Substitutions in a nanobody designed against glycine cleavage system H protein

The chosen site on the glycine cleavage system H protein of Salinibacter ruber posed a mixed chemical problem: nonpolar side chains, which favor burial, lay alongside acidic ones, which are costly to remove from water without a polar partner. All structures and outcomes below were computed, and none was measured experimentally.

Target sequence: MDTPDDLYYTDDHEWLRVENGTATVGITDFAQSELGDIVFVELEPEGTKLGQDDIFGTVEAVKTVSELYMPVGGTITAINTELELSPEVVNEDPYGDGWMIEIELAAPDEAEELMGADAYAEVT

Starting nanobody sequence: QLQLVESGGGLVQAGGSLRLSCTASGSNYDMGWFRQGPGKEREFVAVISRSKDHTYYVDSVKGRFTISRDNAKNTLYLQMNSLKSEDTAVYYCAALRPLLFSPEYWGKGTRVTVSS

Folding the sequences together gives this model.
């Protein structure tokens, strides 16, 4: 399983890429492999203000729906609109084109409390 | 360490009902029921999300079983109606992380026997 070293990770298998006061969020390569083929992704719209562990969306695989949880608090500034027509991109490129939301961080220090790659690899 | 304790199993006639309960020592998990029948591998029965907004069932129990949870009491329920002999199994409470269907924690199980 691919676990990039430059990301933060949660126990709920979301990843976070921090860039200054903003961040990008998606699900890990491990999570997408466990879900199987993703057929639908629904995301909270731009402008939605969410706290850490709030639900930012759902992902539907063939026979299940899973909730997506905010790794850190923030306001959604962009969503990946490609996922409306091509949700399988999450399976194909979970850390790149499969990104889900971009957020403006409410409290940047929250990210430093998340797992790094080595810690995440130990729980998968 | 999460602890899970099931109760409510027993002997019931076909067509009857039972309600299983599972008390958890913590929260913040999706919760599910699995079962293991005689000579069979453990199989998925039902799962309910942390938020309670999403439930899933194996096809063989749809319309007969209802999973629910009370987050204030950290308790998971399985209402089993119209029971059939093939529902005979040890039923296990399980806690799962979102996006995964391999339980992280298991209860010890409660036996359900459906007589014809």
């Amino acid at each position: 399983m691919d676990t990039p070293d430059d990301l933060y990770y949660t126990d709920d298998h979301e990843w976070l890429r921090v860039e200054n006061g903003t961040a990008t969020v998606g699900i890990t390569d491990f999570a997408q492999s466990e879900l199987g083929d993703i057929v639908f992704v629904e995301l909270e719209p731009e402008g939605t203000k969410l706290g850490q562990d709030d639900i930012f969306g759902t992902v539907e695989a063939v026979k299940t729906v899973s909730e997506l949880y905010m790794p850190v608090g923030g306001t959604i500034t962009a969503i990946n609109t490609e996922l409306e027509l091509s949700p399988e991109v999450v399976n194909e490129d979970p850390y790149g084109d499969g990104w889900m939301i971009e957020i403006e961080l409410a409290a940047p220090d929250e990210a430093e409390e998340l797992m790094g790659a080595d810690a995440y690899a130990e729980v998968t | 360490q999460l602890q899970l304790v099931e109760s409510g199993g027993g002997l019931v006639q076909a067509g009857g009902s039972l309600r299983l309960s599972c008390t958890a020592s913590g929260s913040n998990y999706d919760m599910g029921w699995f079962r293991q029948g005689p000579g069979k591998e453990r199989e998925f029965v039902a799962v309910i999300s942390r938020s309670k907004d999403h439930t899933y069932y194996v096809d063989s129990v749809k319309g007969r079983f209802t999973i629910s949870r009370d987050n204030a009491k950290n308790t998971l329920y399985l209402q089993m109606n119209s029971l059939k002999s093939e529902d005979t199994a040890v039923y296990y409470c399980a806690a799962l992380r979102p996006l995964l269907f391999s339980p992280e924690y298991w209860g010890k199980g409660t036996r359900v026997t459906v007589s014809s």

Residues were numbered sequentially along each chain, not by an antibody convention. Every substitution was in the binder, and each mutant was compared with the parent, the best design up to that point. The first parent was the starting nanobody, which had no reliable modelled position on the target.

1. Arg97→Lys ranked lower than the parent. The substitution kept the positive charge but exchanged a guanidinium group for an amine. Neither design was placed reliably enough for contacts to explain the result.

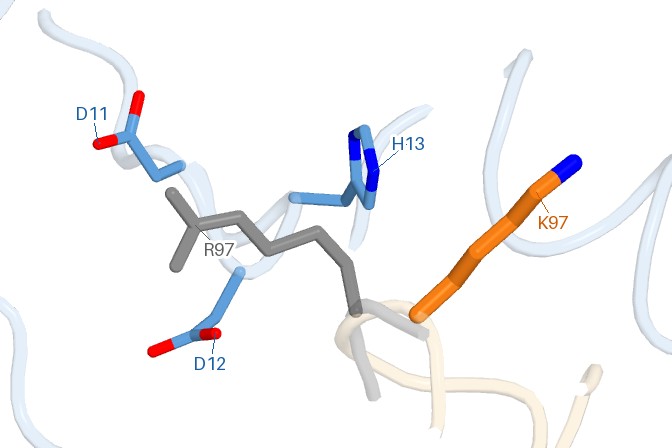
Arg97→Lys is shown with the old side chain in gray, the new one in orange, and target Asp11, Asp12 and His13 in blue. The close-ups each come from a single predicted structure, whose polar contacts are dashed; the text goes by what most predictions agree on, which may be fewer bonds.

2. Arg50→Glu + Tyr56→Trp was predicted to bind worse. A charge reversal might be unwelcome near an acidic site, but it came with a larger aromatic ring, and the binding geometry remained uncertain.

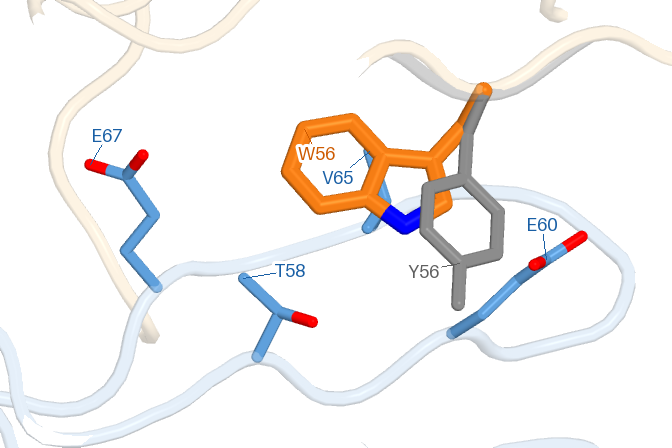
Tyr56→Trp is shown with target Thr58, Glu60, Val65 and Glu67, the old binder overlaid on the new pose.

3. Tyr56→His + Leu100→His gave a poorer predicted binder. Both positions received a more polar imidazole side chain, and no dependable interface emerged to interpret.

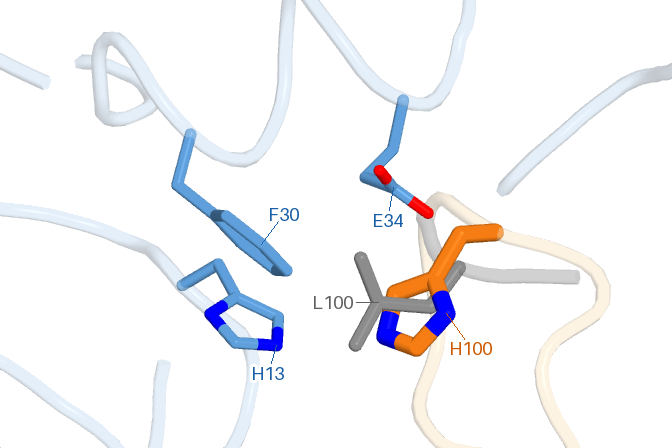
Leu100→His is shown with target His13, Phe30 and Glu34.

4. Ser49→Arg + Tyr56→Arg lowered predicted affinity. The complex stayed poorly defined, so positive charge at these positions was not enough to settle the nanobody on the acidic surface.

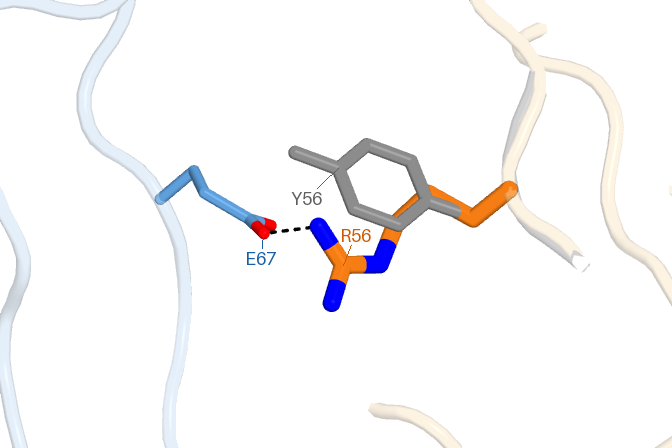
Tyr56→Arg is shown with target Glu67, the old binder overlaid on the new pose.

5. Ser51→Lys + His54→Tyr was less likely to bind, by the model. Both side chains grew, but without a trustworthy placement neither could be singled out. The starting nanobody remained the parent.

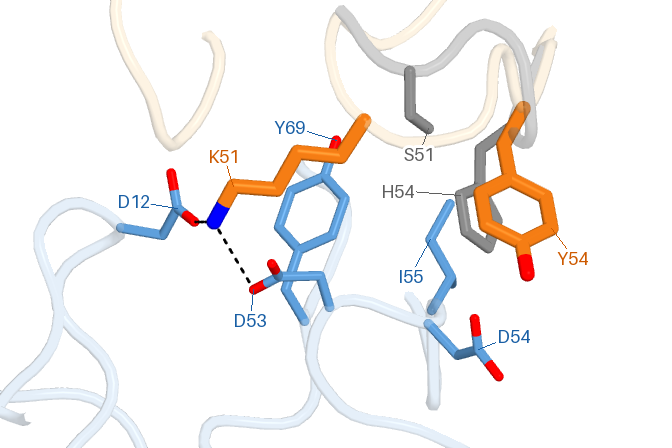
Ser51→Lys + His54→Tyr is shown with target Asp12, Asp53, Ile55 and Tyr69, the old binder overlaid on the new pose.

6. Phe101→Arg ranked far higher and became the parent. The nanobody now adopted a defined position, in which Arg101 hydrogen-bonded to target Thr64 and the backbone of target Val65. Arginine offers hydrogen-bond donors that phenylalanine lacks, which probably helped to locate this loop against the target strand.

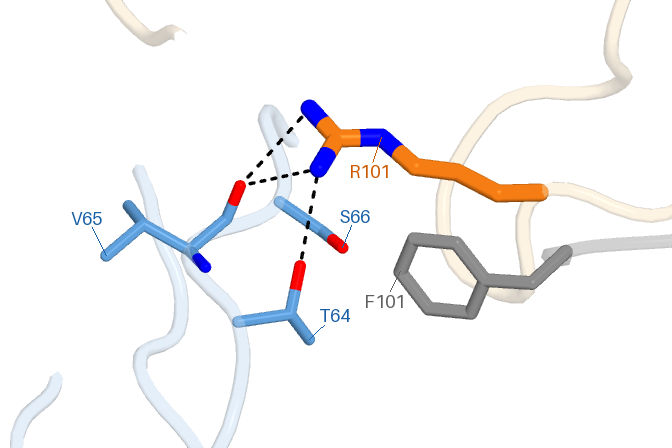
Phe101→Arg is shown with target Thr64, Val65 and Ser66, the old binder overlaid on the new pose.

7. Asn28→Lys + His54→Tyr raised predicted affinity, and both substitutions were kept. Asn28 had made no consistent contact, whereas Lys28 grazed target Asp53. Tyr54 retained the histidine's packing against target Val65 and Glu67 and reached target Thr58, although binder Ser49 lost its hydrogen bond to that glutamate. Broader packing, charge attraction or both could have contributed.

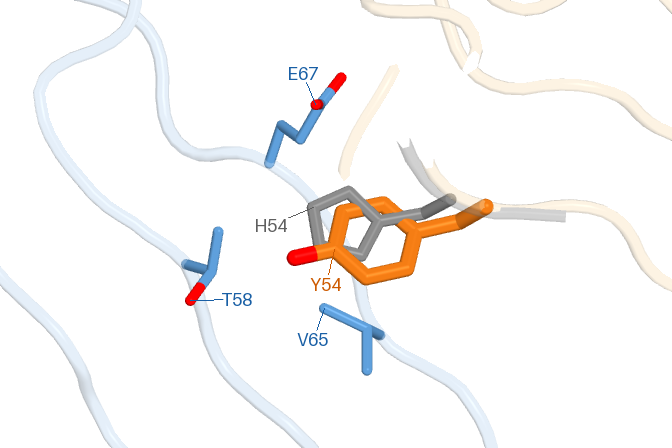
His54→Tyr is shown with target Thr58, Val65 and Glu67.

8. Ser49→Arg + Arg97→Asn was predicted to bind far worse, and the defined interface disappeared. In the parent, Arg97 formed a salt bridge with target Asp12, which neutral asparagine could not reproduce. Ser49 had only brushed target Glu67, and a long arginine there may have been hard to accommodate.

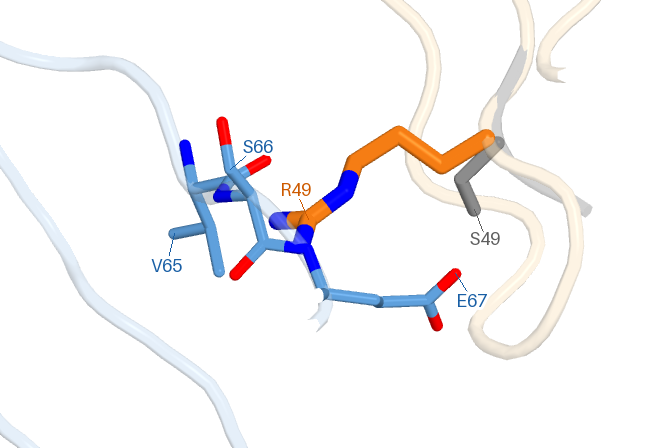
Ser49→Arg is shown with target Val65, Ser66 and Glu67, the mutant overlaid on the parent's pose.

9. Arg97→Leu + Pro98→Leu ranked far lower and could not be placed reliably. The charge that paired with target Asp12 was again removed, along with a proline that rested against target Asp12 and Tyr69 and probably stiffened the loop. Either loss could have been responsible.

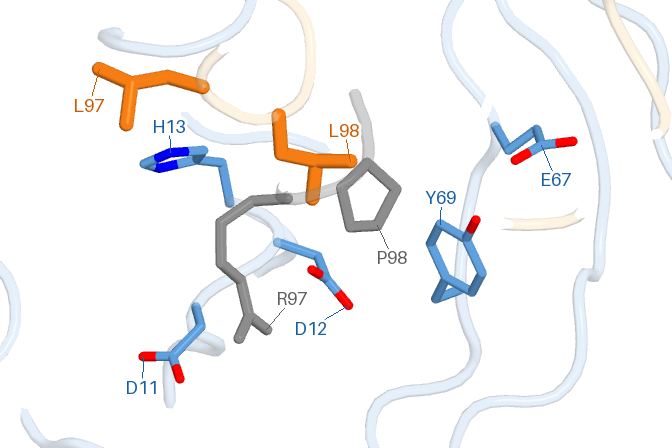
Arg97→Leu + Pro98→Leu is shown with target Asp11, Asp12, His13, Glu67 and Tyr69.

10. Tyr54→Leu was a poorer predicted binder. Leucine still touched target Val65 and Glu67 but exchanged target Thr58 for Ser66, while binder Ser49 regained its hydrogen bond to target Glu67. The reach of the flat aromatic ring apparently mattered more than the recovered bond.

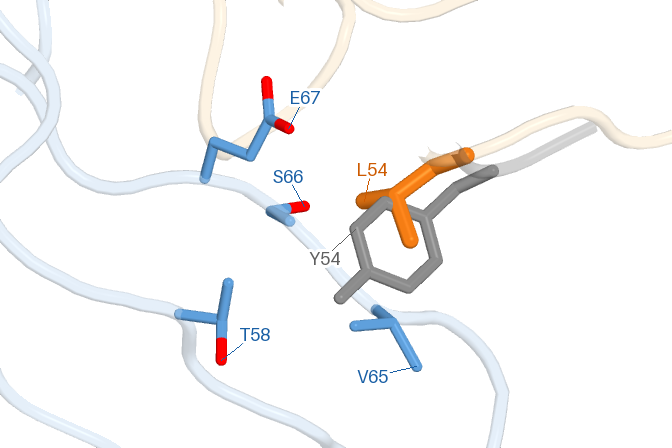
Tyr54→Leu is shown with target Thr58, Val65, Ser66 and Glu67.

11. Leu100→Met made binding far less likely, by the model. Leu100 had nestled among target His13, Phe30, Ala31, Glu34 and Leu35, whereas the mutant had no dependable placement. Because methionine is also nonpolar, this largely helical patch seemed to require leucine's branched shape as well as its hydrophobicity.

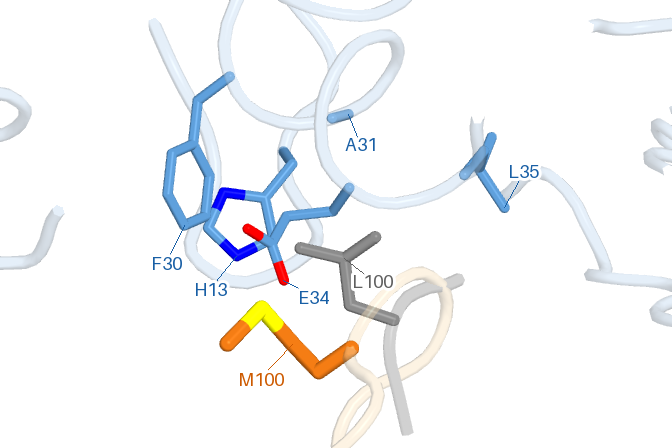
Leu100→Met is shown with target His13, Phe30, Ala31, Glu34 and Leu35.

12. Tyr56→Thr lowered predicted affinity. The tyrosine had lain against target Thr64 and hydrogen-bonded to the backbone of target Val65. Threonine made no persistent contact, presumably because its hydroxyl sat on too short a side chain.

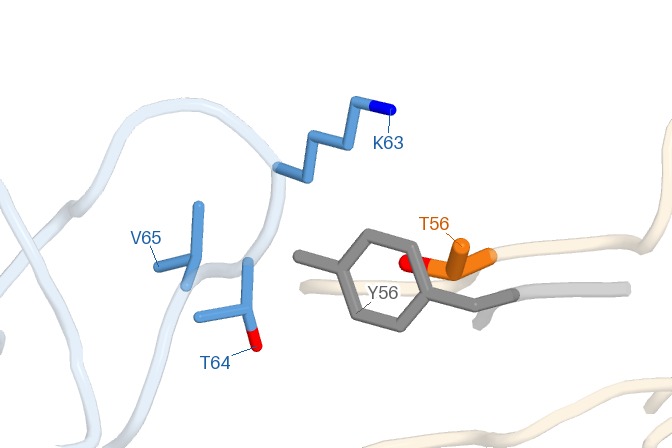
Tyr56→Thr is shown with target Lys63, Thr64 and Val65.

13. Arg50→Gly + Ser102→Thr was predicted to bind better and became the parent. Arg50 had touched target Tyr69 and hydrogen-bonded to the backbone of target Asp53; Gly50 instead bonded through its own backbone to target Glu67. Binder Lys28 gained salt bridges with target Asp12 and Asp53, suggesting that removing the arginine made room for it. Position 102 had no steady contact before or after, although an indirect contribution was not excluded.

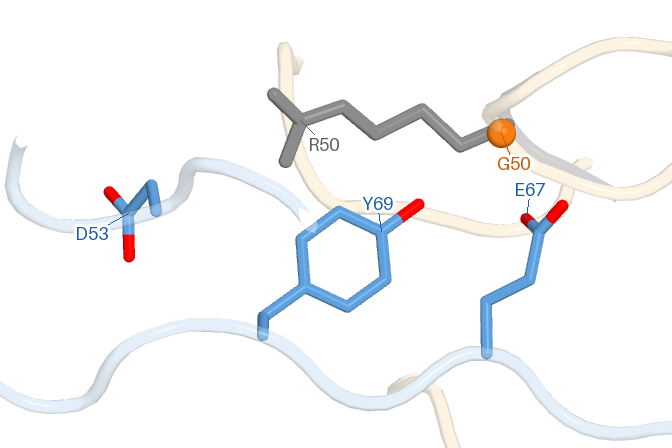
Arg50→Gly is shown with target Asp53, Glu67 and Tyr69.

14. Leu100→Val + Arg101→Gln ranked far lower. The shorter valine no longer reached target Ala31 or Leu35, and Gln101 bonded to target Thr64 in place of the Val65 backbone. Binder Ser51 lost a hydrogen bond to target Glu67, and binder Tyr54 stopped packing against it. New contacts from binder Leu99 to target His13 and Ala31 evidently did not compensate, but the two substitutions' effects could not be separated.

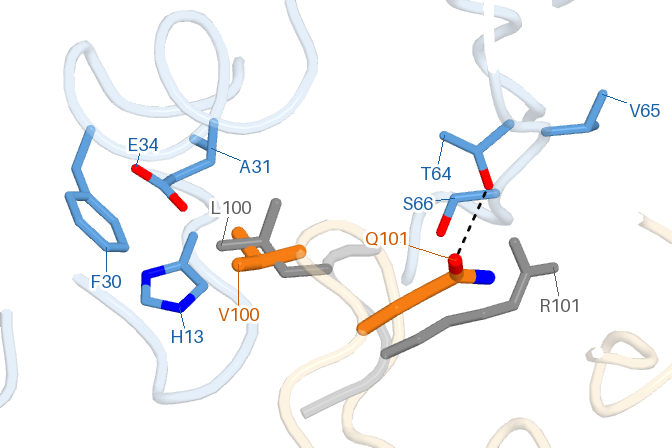
Leu100→Val + Arg101→Gln is shown with target His13, Phe30, Ala31, Glu34, Thr64 and Val65.

15. Tyr54→Leu + Pro98→His gave a far poorer predicted binder, with no well-defined complex. Leucine at 54 had already been unfavorable alone, and histidine may additionally have spoiled the fit that the compact proline made with target Asp12 and Tyr69.

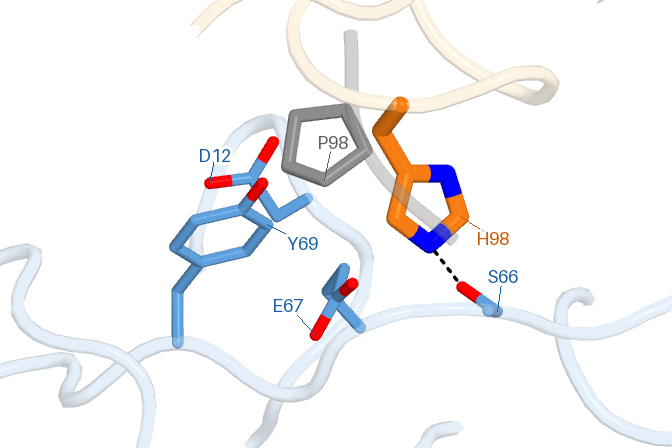
Pro98→His is shown with target Asp12, Ser66, Glu67 and Tyr69.

16. Lys28→Arg sharply lowered predicted affinity. Arginine kept the salt bridges to target Asp12 and Asp53 but lost the packing against target Tyr69. At target Glu67, binder Ser49 lost its hydrogen bond while binder Lys52 gained contacts, and binder Arg101 added a bond to target Thr64. These mixed changes did not readily explain so large a drop.

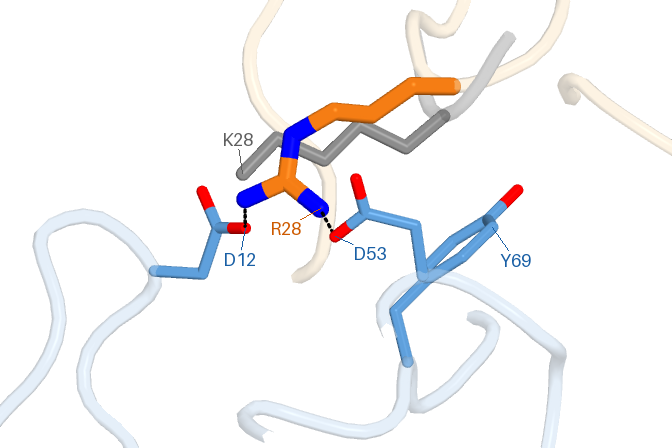
Lys28→Arg is shown with target Asp12, Asp53 and Tyr69.

17. Tyr54→Trp + Leu99→Trp was far less likely to bind, by the model, and its position became uncertain. Leu99 had packed against target Ile27 and Leu35 while its backbone bonded to target Ser66. A bulky indole may have overfilled that space, or fitted poorly where Tyr54 had covered the target strands.

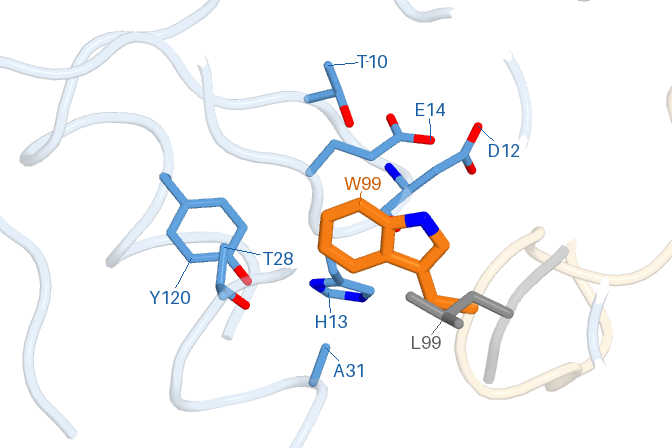
Leu99→Trp is shown with target Asp12, His13, Thr28 and Ala31, the mutant overlaid on the parent's pose.

18. Tyr54→Leu, now in the parent carrying Gly50 and Thr102, was predicted to bind far worse. Of the tyrosine's target partners, Thr58, Val65 and Glu67, leucine retained only Val65. New contacts from binder Lys52 to target Thr58 and binder Arg101 to target Thr64 did not offset this. The greater loss of packing may explain why the penalty exceeded that in mutant 10.

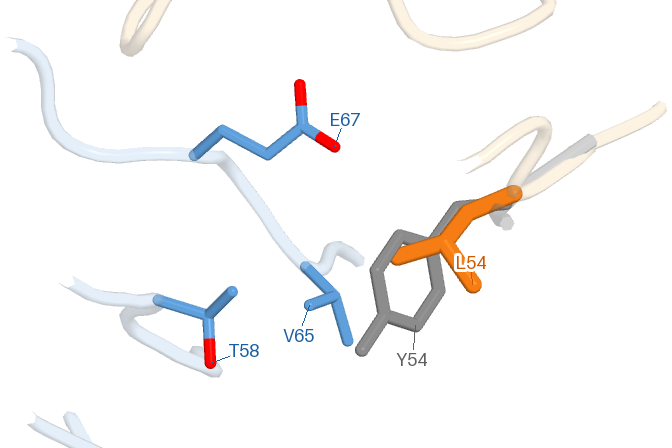
Tyr54→Leu is shown with target Thr58, Val65 and Glu67.

The best design overall was mutant 13, which ranked far higher than the starting nanobody and carried Asn28→Lys + Arg50→Gly + His54→Tyr + Phe101→Arg + Ser102→Thr.

Final sequence: QLQLVESGGGLVQAGGSLRLSCTASGSKYDMGWFRQGPGKEREFVAVISGSKDYTYYVDSVKGRFTISRDNAKNTLYLQMNSLKSEDTAVYYCAALRPLLRTPEYWGKGTRVTVSS

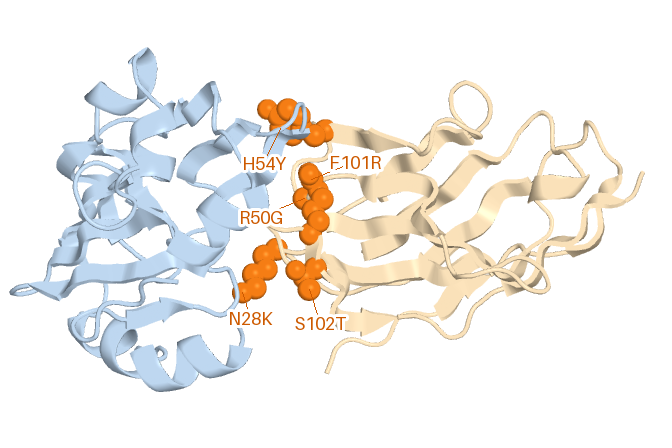
The whole final complex is shown with the target in pale blue, the binder in pale orange and the side chains that differ from the start as orange spheres.

For this target, the predictions favored a binder loop with charged ends and a closely fitted nonpolar center. Binder Arg97 paired with target Asp12, Pro98 met target Tyr69, Leu99 and Leu100 covered the patch around target Leu35, and Arg101 bonded to the target backbone at Val65. Single substitutions supported leucine at 100 and arginine at 101 most directly.

Outside that loop, the predictions favored tyrosines at binder positions 54 and 56 to reach along the target strands, and lysine at 28 to bridge target Asp12 and Asp53. Small residues at binder positions 49 to 51 supplied hydrogen bonds to target Glu67, although binder Asp30 and Asp53 remained close to that like charge. The predictions disfavored shortening either tyrosine, changing the size or shape of the loop leucines, and adding positive charge indiscriminately. Even methionine for Leu100 or arginine for Lys28 greatly lowered predicted affinity, suggesting that side-chain shape mattered here alongside chemical class.